A nanobody against a mycobacterial YCII-related protein

The target is a YCII-related domain-containing protein from Mycobacteriaceae.

Target sequence: MTATDARKELAETGHPGGPIYFACFTRRGNTSLADIERAFPPHKQWIADQEAAGRIVVAGPFLADDLTWDGDGLIVFRLDSAADARRLADQDPMHVQGLRTFEIVPWQLNEGFFRVGLTFSNGAFKFA

Starting nanobody, numbered sequentially along the chain: QVQLQESGGGLVQAGDSLRLSCAASGRTDNIDSMGWFRQAPGKEREFVAASFWVNIVDDSVKGRFTISRNNAKNTVYLQMNSLKPEDTAVYYCVARVDVSEEGSDEKIYEDYWGQGTQVTVSS

Predicted starting complex, target first:
Amino acid sequence: MTATDARKELAETGHPGGPIYFACFTRRGNTSLADIERAFPPHKQWIADQEAAGRIVVAGPFLADDLTWDGDGLIVFRLDSAADARRLADQDPMHVQGLRTFEIVPWQLNEGFFRVGLTFSNGAFKFA
Amino acid sequence: QVQLQESGGGLVQAGDSLRLSCAASGRTDNIDSMGWFRQAPGKEREFVAASFWVNIVDDSVKGRFTISRNNAKNTVYLQMNSLKPEDTAVYYCVARVDVSEEGSDEKIYEDYWGQGTQVTVSS
Repeated sequence: MTATDARKELAETGHPGGPIYFACFTRRGNTSLADIERAFPPHKQWIADQEAAGRIVVAGPFLADDLTWDGDGLIVFRLDSAADARRLADQDPMHVQGLRTFEIVPWQLNEGFFRVGLTFSNGAFKFA
Repeated sequence: QVQLQESGGGLVQAGDSLRLSCAASGRTDNIDSMGWFRQAPGKEREFVAASFWVNIVDDSVKGRFTISRNNAKNTVYLQMNSLKPEDTAVYYCVARVDVSEEGSDEKIYEDYWGQGTQVTVSS
């Protein structure tokens, strides 16, 4: 079932919702943090490429309670299906090298907001 | 060119604390991350902690060591609590520097290493 088919079916039941994305939970497991740290630059480049192509909605690390990073993260894909999301996730250098494993879960964005600041004179952008 | 200067090492007793500092100088505007590795006699160099957009502390020292960074001073700190004889090593500061060409969409990084500071923990 595609994201488009799922949205149509939800609308027919009287439960209108926002867009459906594919959440990629990516986890370090037993890989050393040294290996994660070493592999992060090519992973960061791959993330930037997918974001620029419009295939990533949001992405970021999960943090421990002390706000350190244990190597785990979330990547939310804008794609047509879980199968497409798995194919794209397979290309992540972290997954190609076997340093992290991942799970794809369909996720519907129903609530939220962003506030942004834009200043015209210097072209600056920031989250408010 | 980035030069790194470690300080704060020394001889302490098991259970003591030490705070290491590493100050970066030279062309520091492109430093992506700073961190620490250590090498005990006869062993391979091993990762300890790094600070970039987030902090990473290796599992072997988590709960005892913390890392912090002062970007204005281009300085990274390693707070080492509850030290054990197994922590005895030369501690090296490392800086990962973005050396990518301006206008390129390809990111290229190089690592710069300090000379190291000795930490010795006696029982």

All structures and binding outcomes described here come from computation, and none has been measured.

The first mutant changes D to S at position 59, in the nanobody's CDR2, where the aspartate forms a salt bridge with target R28. The mutation is predicted to be damaging, and the starting design remains the baseline, the best design so far. The serine cannot be placed reliably against the target. Being short and neutral, it cannot pair with arginine as a carboxylate does, which probably accounts for the loss.

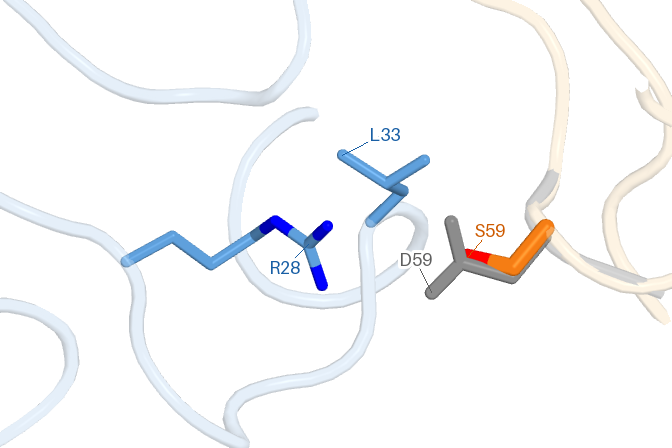
D to S at position 59 near target R28 and L33, with the old side chain in gray, the new one in orange and target residues in blue. Dashes in these pictures mark polar contacts in a single prediction; the description keeps to bonds found in a majority of the models.

Also in CDR2, F to L at position 52 replaces a ring that rests against target F40 and W69. This is predicted to be tolerated, with no clear gain, so the baseline stands. Leucine only grazes F40. The aromatic packing at this position therefore seems dispensable.

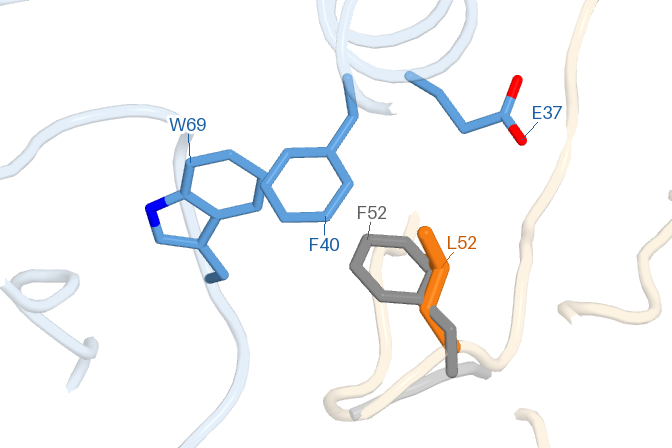
F to L at position 52, with target E37, F40 and W69.

The next mutant pairs two CDR3 mutations, D to N at position 105 and K to H at position 107. Both original residues lightly brush target Q45. Together the changes are predicted to be neutral, and neither is kept. The new side chains make the same faint contact, suggesting that these charges matter little at the edge of the interface.

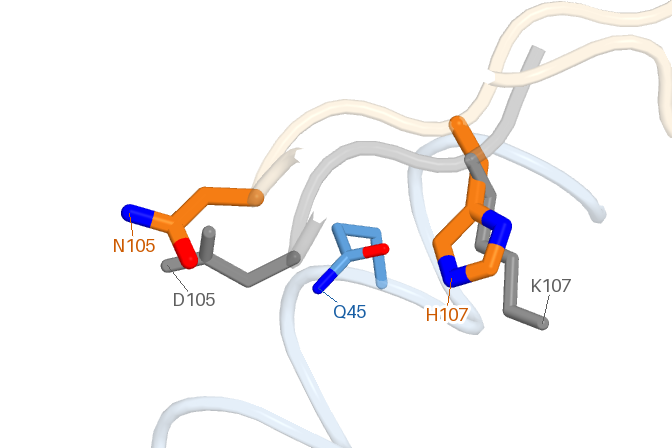
D to N at position 105 and K to H at position 107, with target Q45.

V to W at position 57 alters a CDR2 residue that has only slight contact with target L33 and T68. The prediction is that this is severely damaging, and valine stays. No dependable bound arrangement emerges. A large indole may crowd the target or disturb the loop, so a lightly contacting position does not necessarily have room to spare.

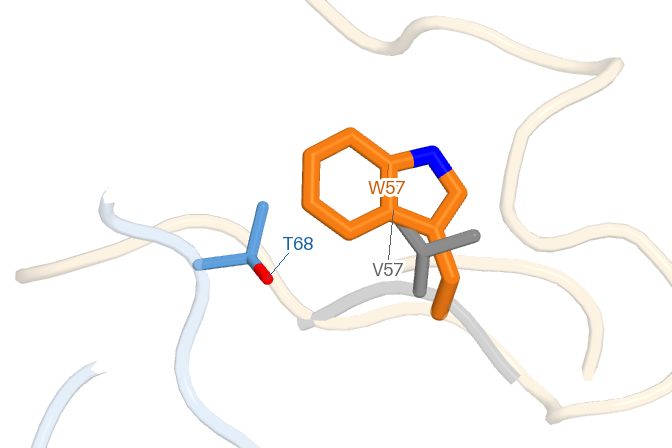
V to W at position 57, with target T68.

Another CDR2 mutant combines I to T at position 56 with D to I at position 59. In the baseline, I56 packs against target L33, E37 and W69, while D59 pairs with target R28. The combination is predicted to be highly damaging and is dropped. The model leaves the placement of both new residues uncertain. Threonine offers less nonpolar surface and isoleucine cannot form the salt bridge; either or both could be responsible.

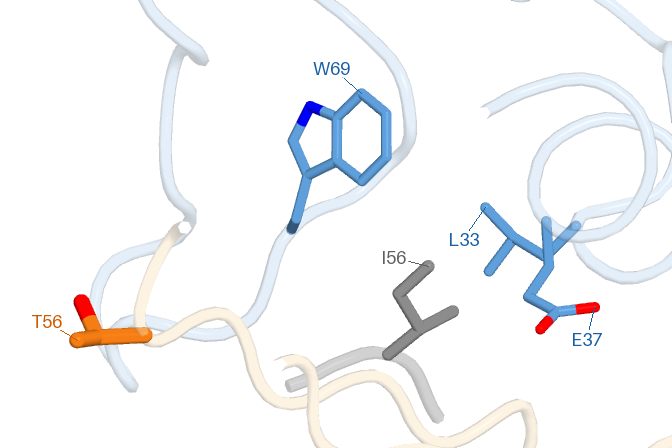
I to T at position 56, with the mutant laid onto the earlier design's pose beside target L33, E37 and W69.

Between those positions, D to A at position 58 removes a CDR2 carboxylate that just reaches target L33 and A34. A strongly damaging effect is predicted, leaving the baseline unchanged. The mutant has no well-defined position on the target. Such slight original contacts do not explain the result, though the aspartate might help hold the loop in shape.

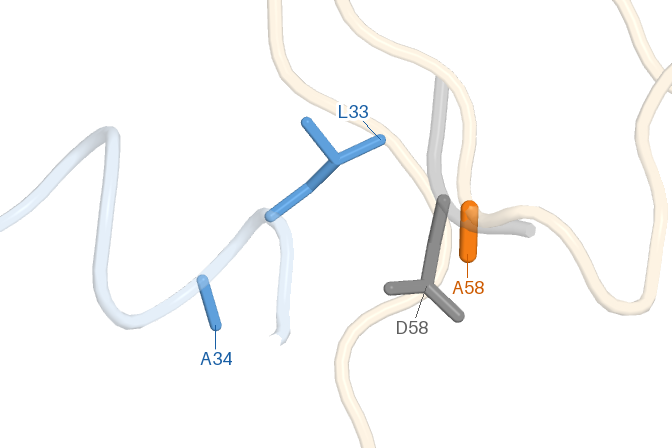
D to A at position 58, with target L33 and A34.

F to Y at position 52 adds a hydroxyl to the CDR2 ring that lies against target F40 and W69. This mutation is predicted to be advantageous, and the mutant becomes the baseline. Tyrosine hydrogen-bonds to target E37 and packs against both E37 and F40. Elsewhere, nanobody W53 exchanges its contact with target P61 for one with K44, and nanobody K107 settles against target Q45. The likely benefit is a hydrogen-bond donor held beside a carboxylate, something neither phenylalanine nor leucine supplies.

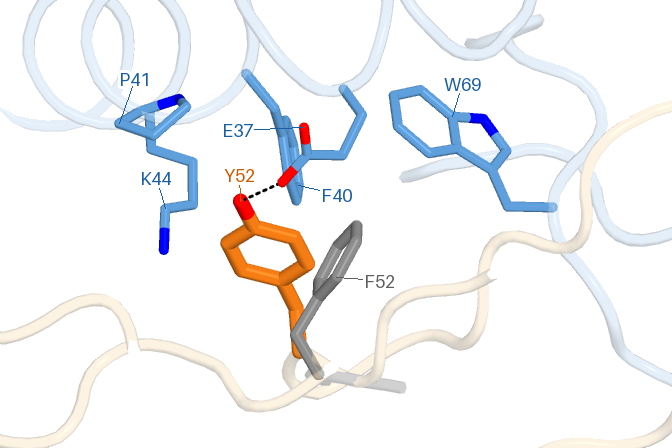
F to Y at position 52, with target E37, F40, P41, K44 and W69.

With Y52 in place, I to W at position 56 enlarges the CDR2 side chain nestled among target L33, E37 and W69. It is predicted to be very damaging and is not retained. The model cannot settle on a bound geometry. The space among these target residues probably fits a compact aliphatic group but not an indole.

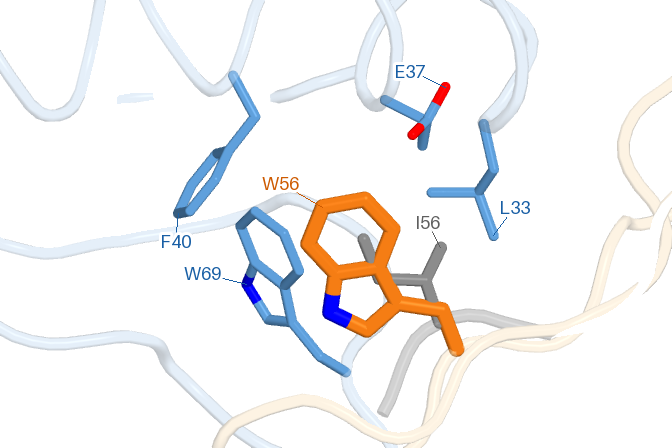
I to W at position 56, with target L33, E37, F40 and W69.

In CDR3, E to D at position 102 accompanies Y to M at position 109. The glutamate has no persistent contact with the target, whereas the tyrosine lies against target P41. The pair is predicted to be advantageous, and both mutations enter the baseline. D102 likewise has no lasting contact, and M109 only skims P41. The contacts do not account for the gain, and it cannot be assigned to either mutation alone.

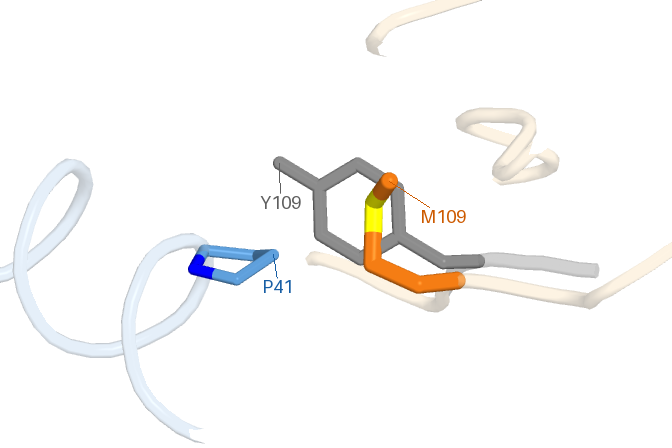
Y to M at position 109, with target P41.

D to E at position 59 lengthens the CDR2 acid that pairs with target R28 and sits near the like charge of target D70. The longer side chain is predicted to be tolerated, but offers no clear benefit, and aspartate is retained. Glutamate preserves the salt bridge and also packs against target L33. Set beside the serine mutant, this suggests that the negative charge matters more than the exact length.

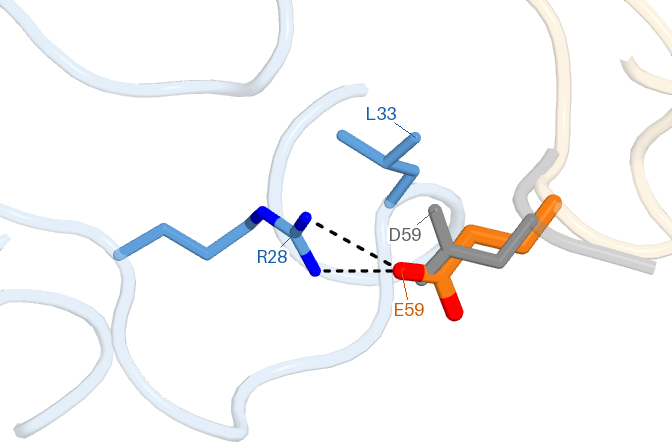
D to E at position 59, with target R28 and L33.

A further mutant carries A to I at position 50, in CDR2, and M to E at position 109, in CDR3. The alanine sits against target E37, and the methionine lightly touches target P41. This combination is predicted to be severely damaging, so the baseline holds. Each new residue only brushes the same partner. Nanobody Y52 loses its hydrogen bond and packing with E37, and nanobody I56 also loses contact with it. The bulkier isoleucine plausibly disrupts the fit around E37, although the added charge at position 109 may contribute.

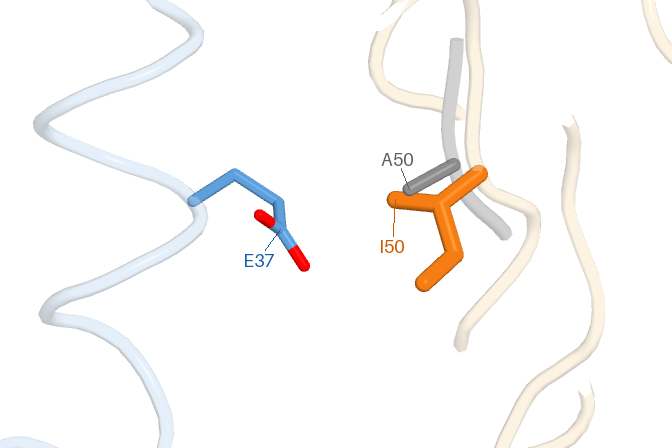
A to I at position 50, with target E37.

Y to K at position 52 is made together with K to I at position 107. In the baseline, the CDR2 tyrosine hydrogen-bonds to target E37, including its backbone, and packs against target E37, F40 and P41; the CDR3 lysine rests on target Q45. The predicted effect is damaging, and neither mutation is carried forward. K52 forms a salt bridge with E37, while I107 packs against target K44 and Q45 and makes a backbone hydrogen bond to Q45. However, nanobody R96 loses its own salt bridge with E37, nanobody A50 loses its packing there, and nanobody K62 comes close to the like charge of target R28. The new lysine may merely displace an existing partner of E37 while giving up the tyrosine's contacts, though the two mutations are not separated.

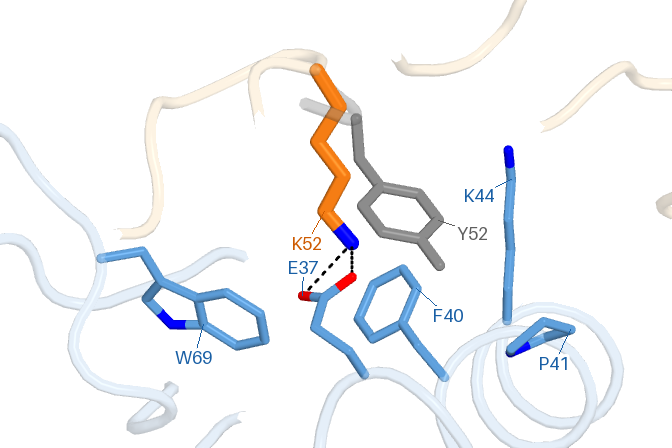
Y to K at position 52, with target E37, F40, P41, K44 and W69.

The next mutant joins D to T at position 59, in CDR2, with R to G at position 96, in CDR3. D59 pairs with target R28. R96 forms a salt bridge with target E37, hydrogen-bonds to the target backbone at E37 and R38, and lies against target P41. Together the mutations are predicted to be highly damaging and are discarded. Threonine makes only a glancing contact with target L33, and glycine holds no contact at all. Losing charge pairing at both sites is the likely cause, with the share of each unknown.

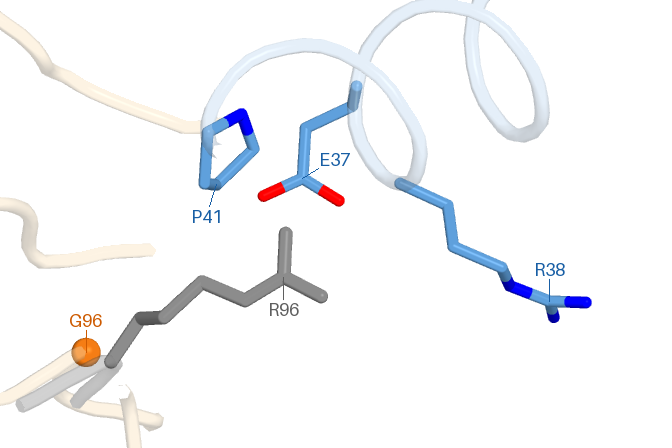
R to G at position 96, with target E37, R38 and P41.

I to W at position 56 returns, now in the baseline containing D102 and M109, where the isoleucine still packs against target L33, E37 and W69. Again it is predicted to be strongly damaging, and isoleucine stays. The bound arrangement is once more unresolved. The same result in both backgrounds supports a local limit on size.

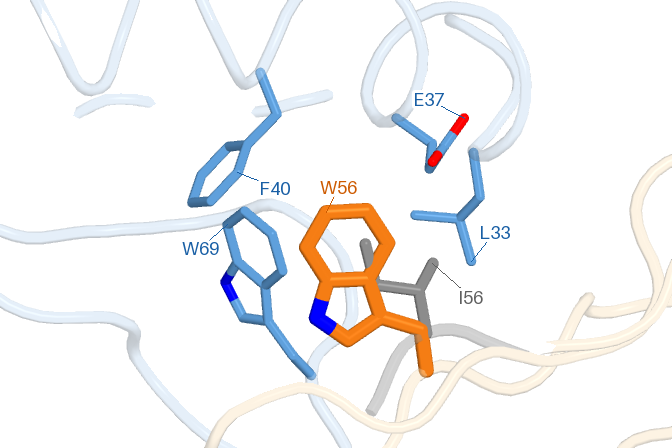
I to W at position 56 in the later baseline, with target L33, E37, F40 and W69.

W to E at position 53 replaces a CDR2 tryptophan that touched the target in earlier designs but has no consistent contact in the current baseline. The mutation is predicted to be advantageous and is adopted. Glutamate packs against target F40 and K44 and forms a salt bridge with K44. Its methylene groups can lie along the nonpolar surface while its carboxylate meets the lysine, which probably serves better than a large ring with no stable seat.

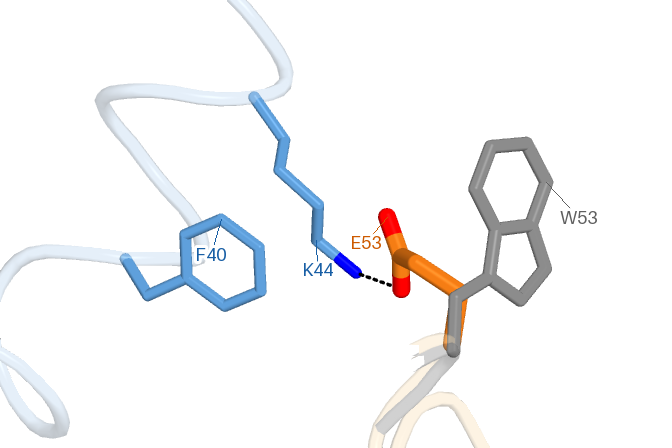
W to E at position 53, with target F40 and K44.

This mutant is the best design overall, carrying F to Y at position 52, W to E at position 53, E to D at position 102 and Y to M at position 109. It is predicted to bind far better than the starting nanobody, and its interface is modelled with confidence.

Final nanobody: QVQLQESGGGLVQAGDSLRLSCAASGRTDNIDSMGWFRQAPGKEREFVAASYEVNIVDDSVKGRFTISRNNAKNTVYLQMNSLKPEDTAVYYCVARVDVSEDGSDEKIMEDYWGQGTQVTVSS

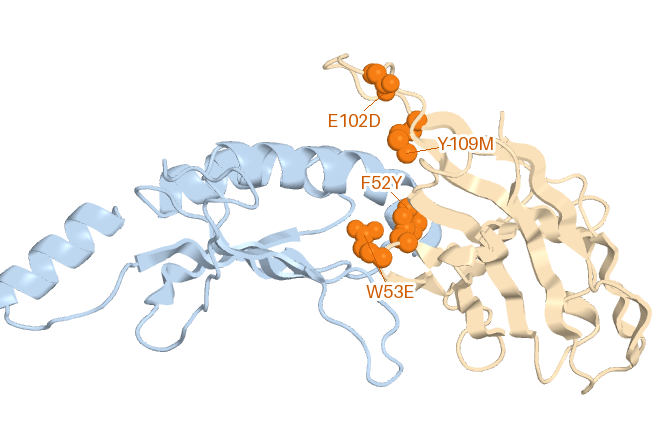
The whole final complex, with the target in pale blue, the nanobody in pale orange and the side chains that differ from the start as orange spheres.

The predictions favor a binder that surrounds target E37 and covers the neighboring nonpolar surface, mainly through CDR2. On the nanobody, they favor tyrosine at position 52 to hydrogen-bond with E37, arginine at 96 to pair with it, and isoleucine at 56 against target L33 and W69. A small residue at 50 appears to suit this fit, although the evidence for positions 50 and 96 comes from double mutants. Nanobody F47, V54 and N55 are never varied, but in the model the first two add packing and the third makes a backbone hydrogen bond with target W69.

Around this center, the predictions favor complementary charges: glutamate at nanobody position 53 for target K44, and either acid at 59 for target R28. The unvaried nanobody D32 and K62 also pair with target K44 and D70, respectively. The CDR3 edge near target Q45 appears more permissive, and D102 and M109 are favored as a pair for reasons that remain unclear. The changes to avoid, on these predictions, are tryptophan at 56 or 57, alanine at 58, loss of the acid at 59, and combinations that disturb the contacts around target E37.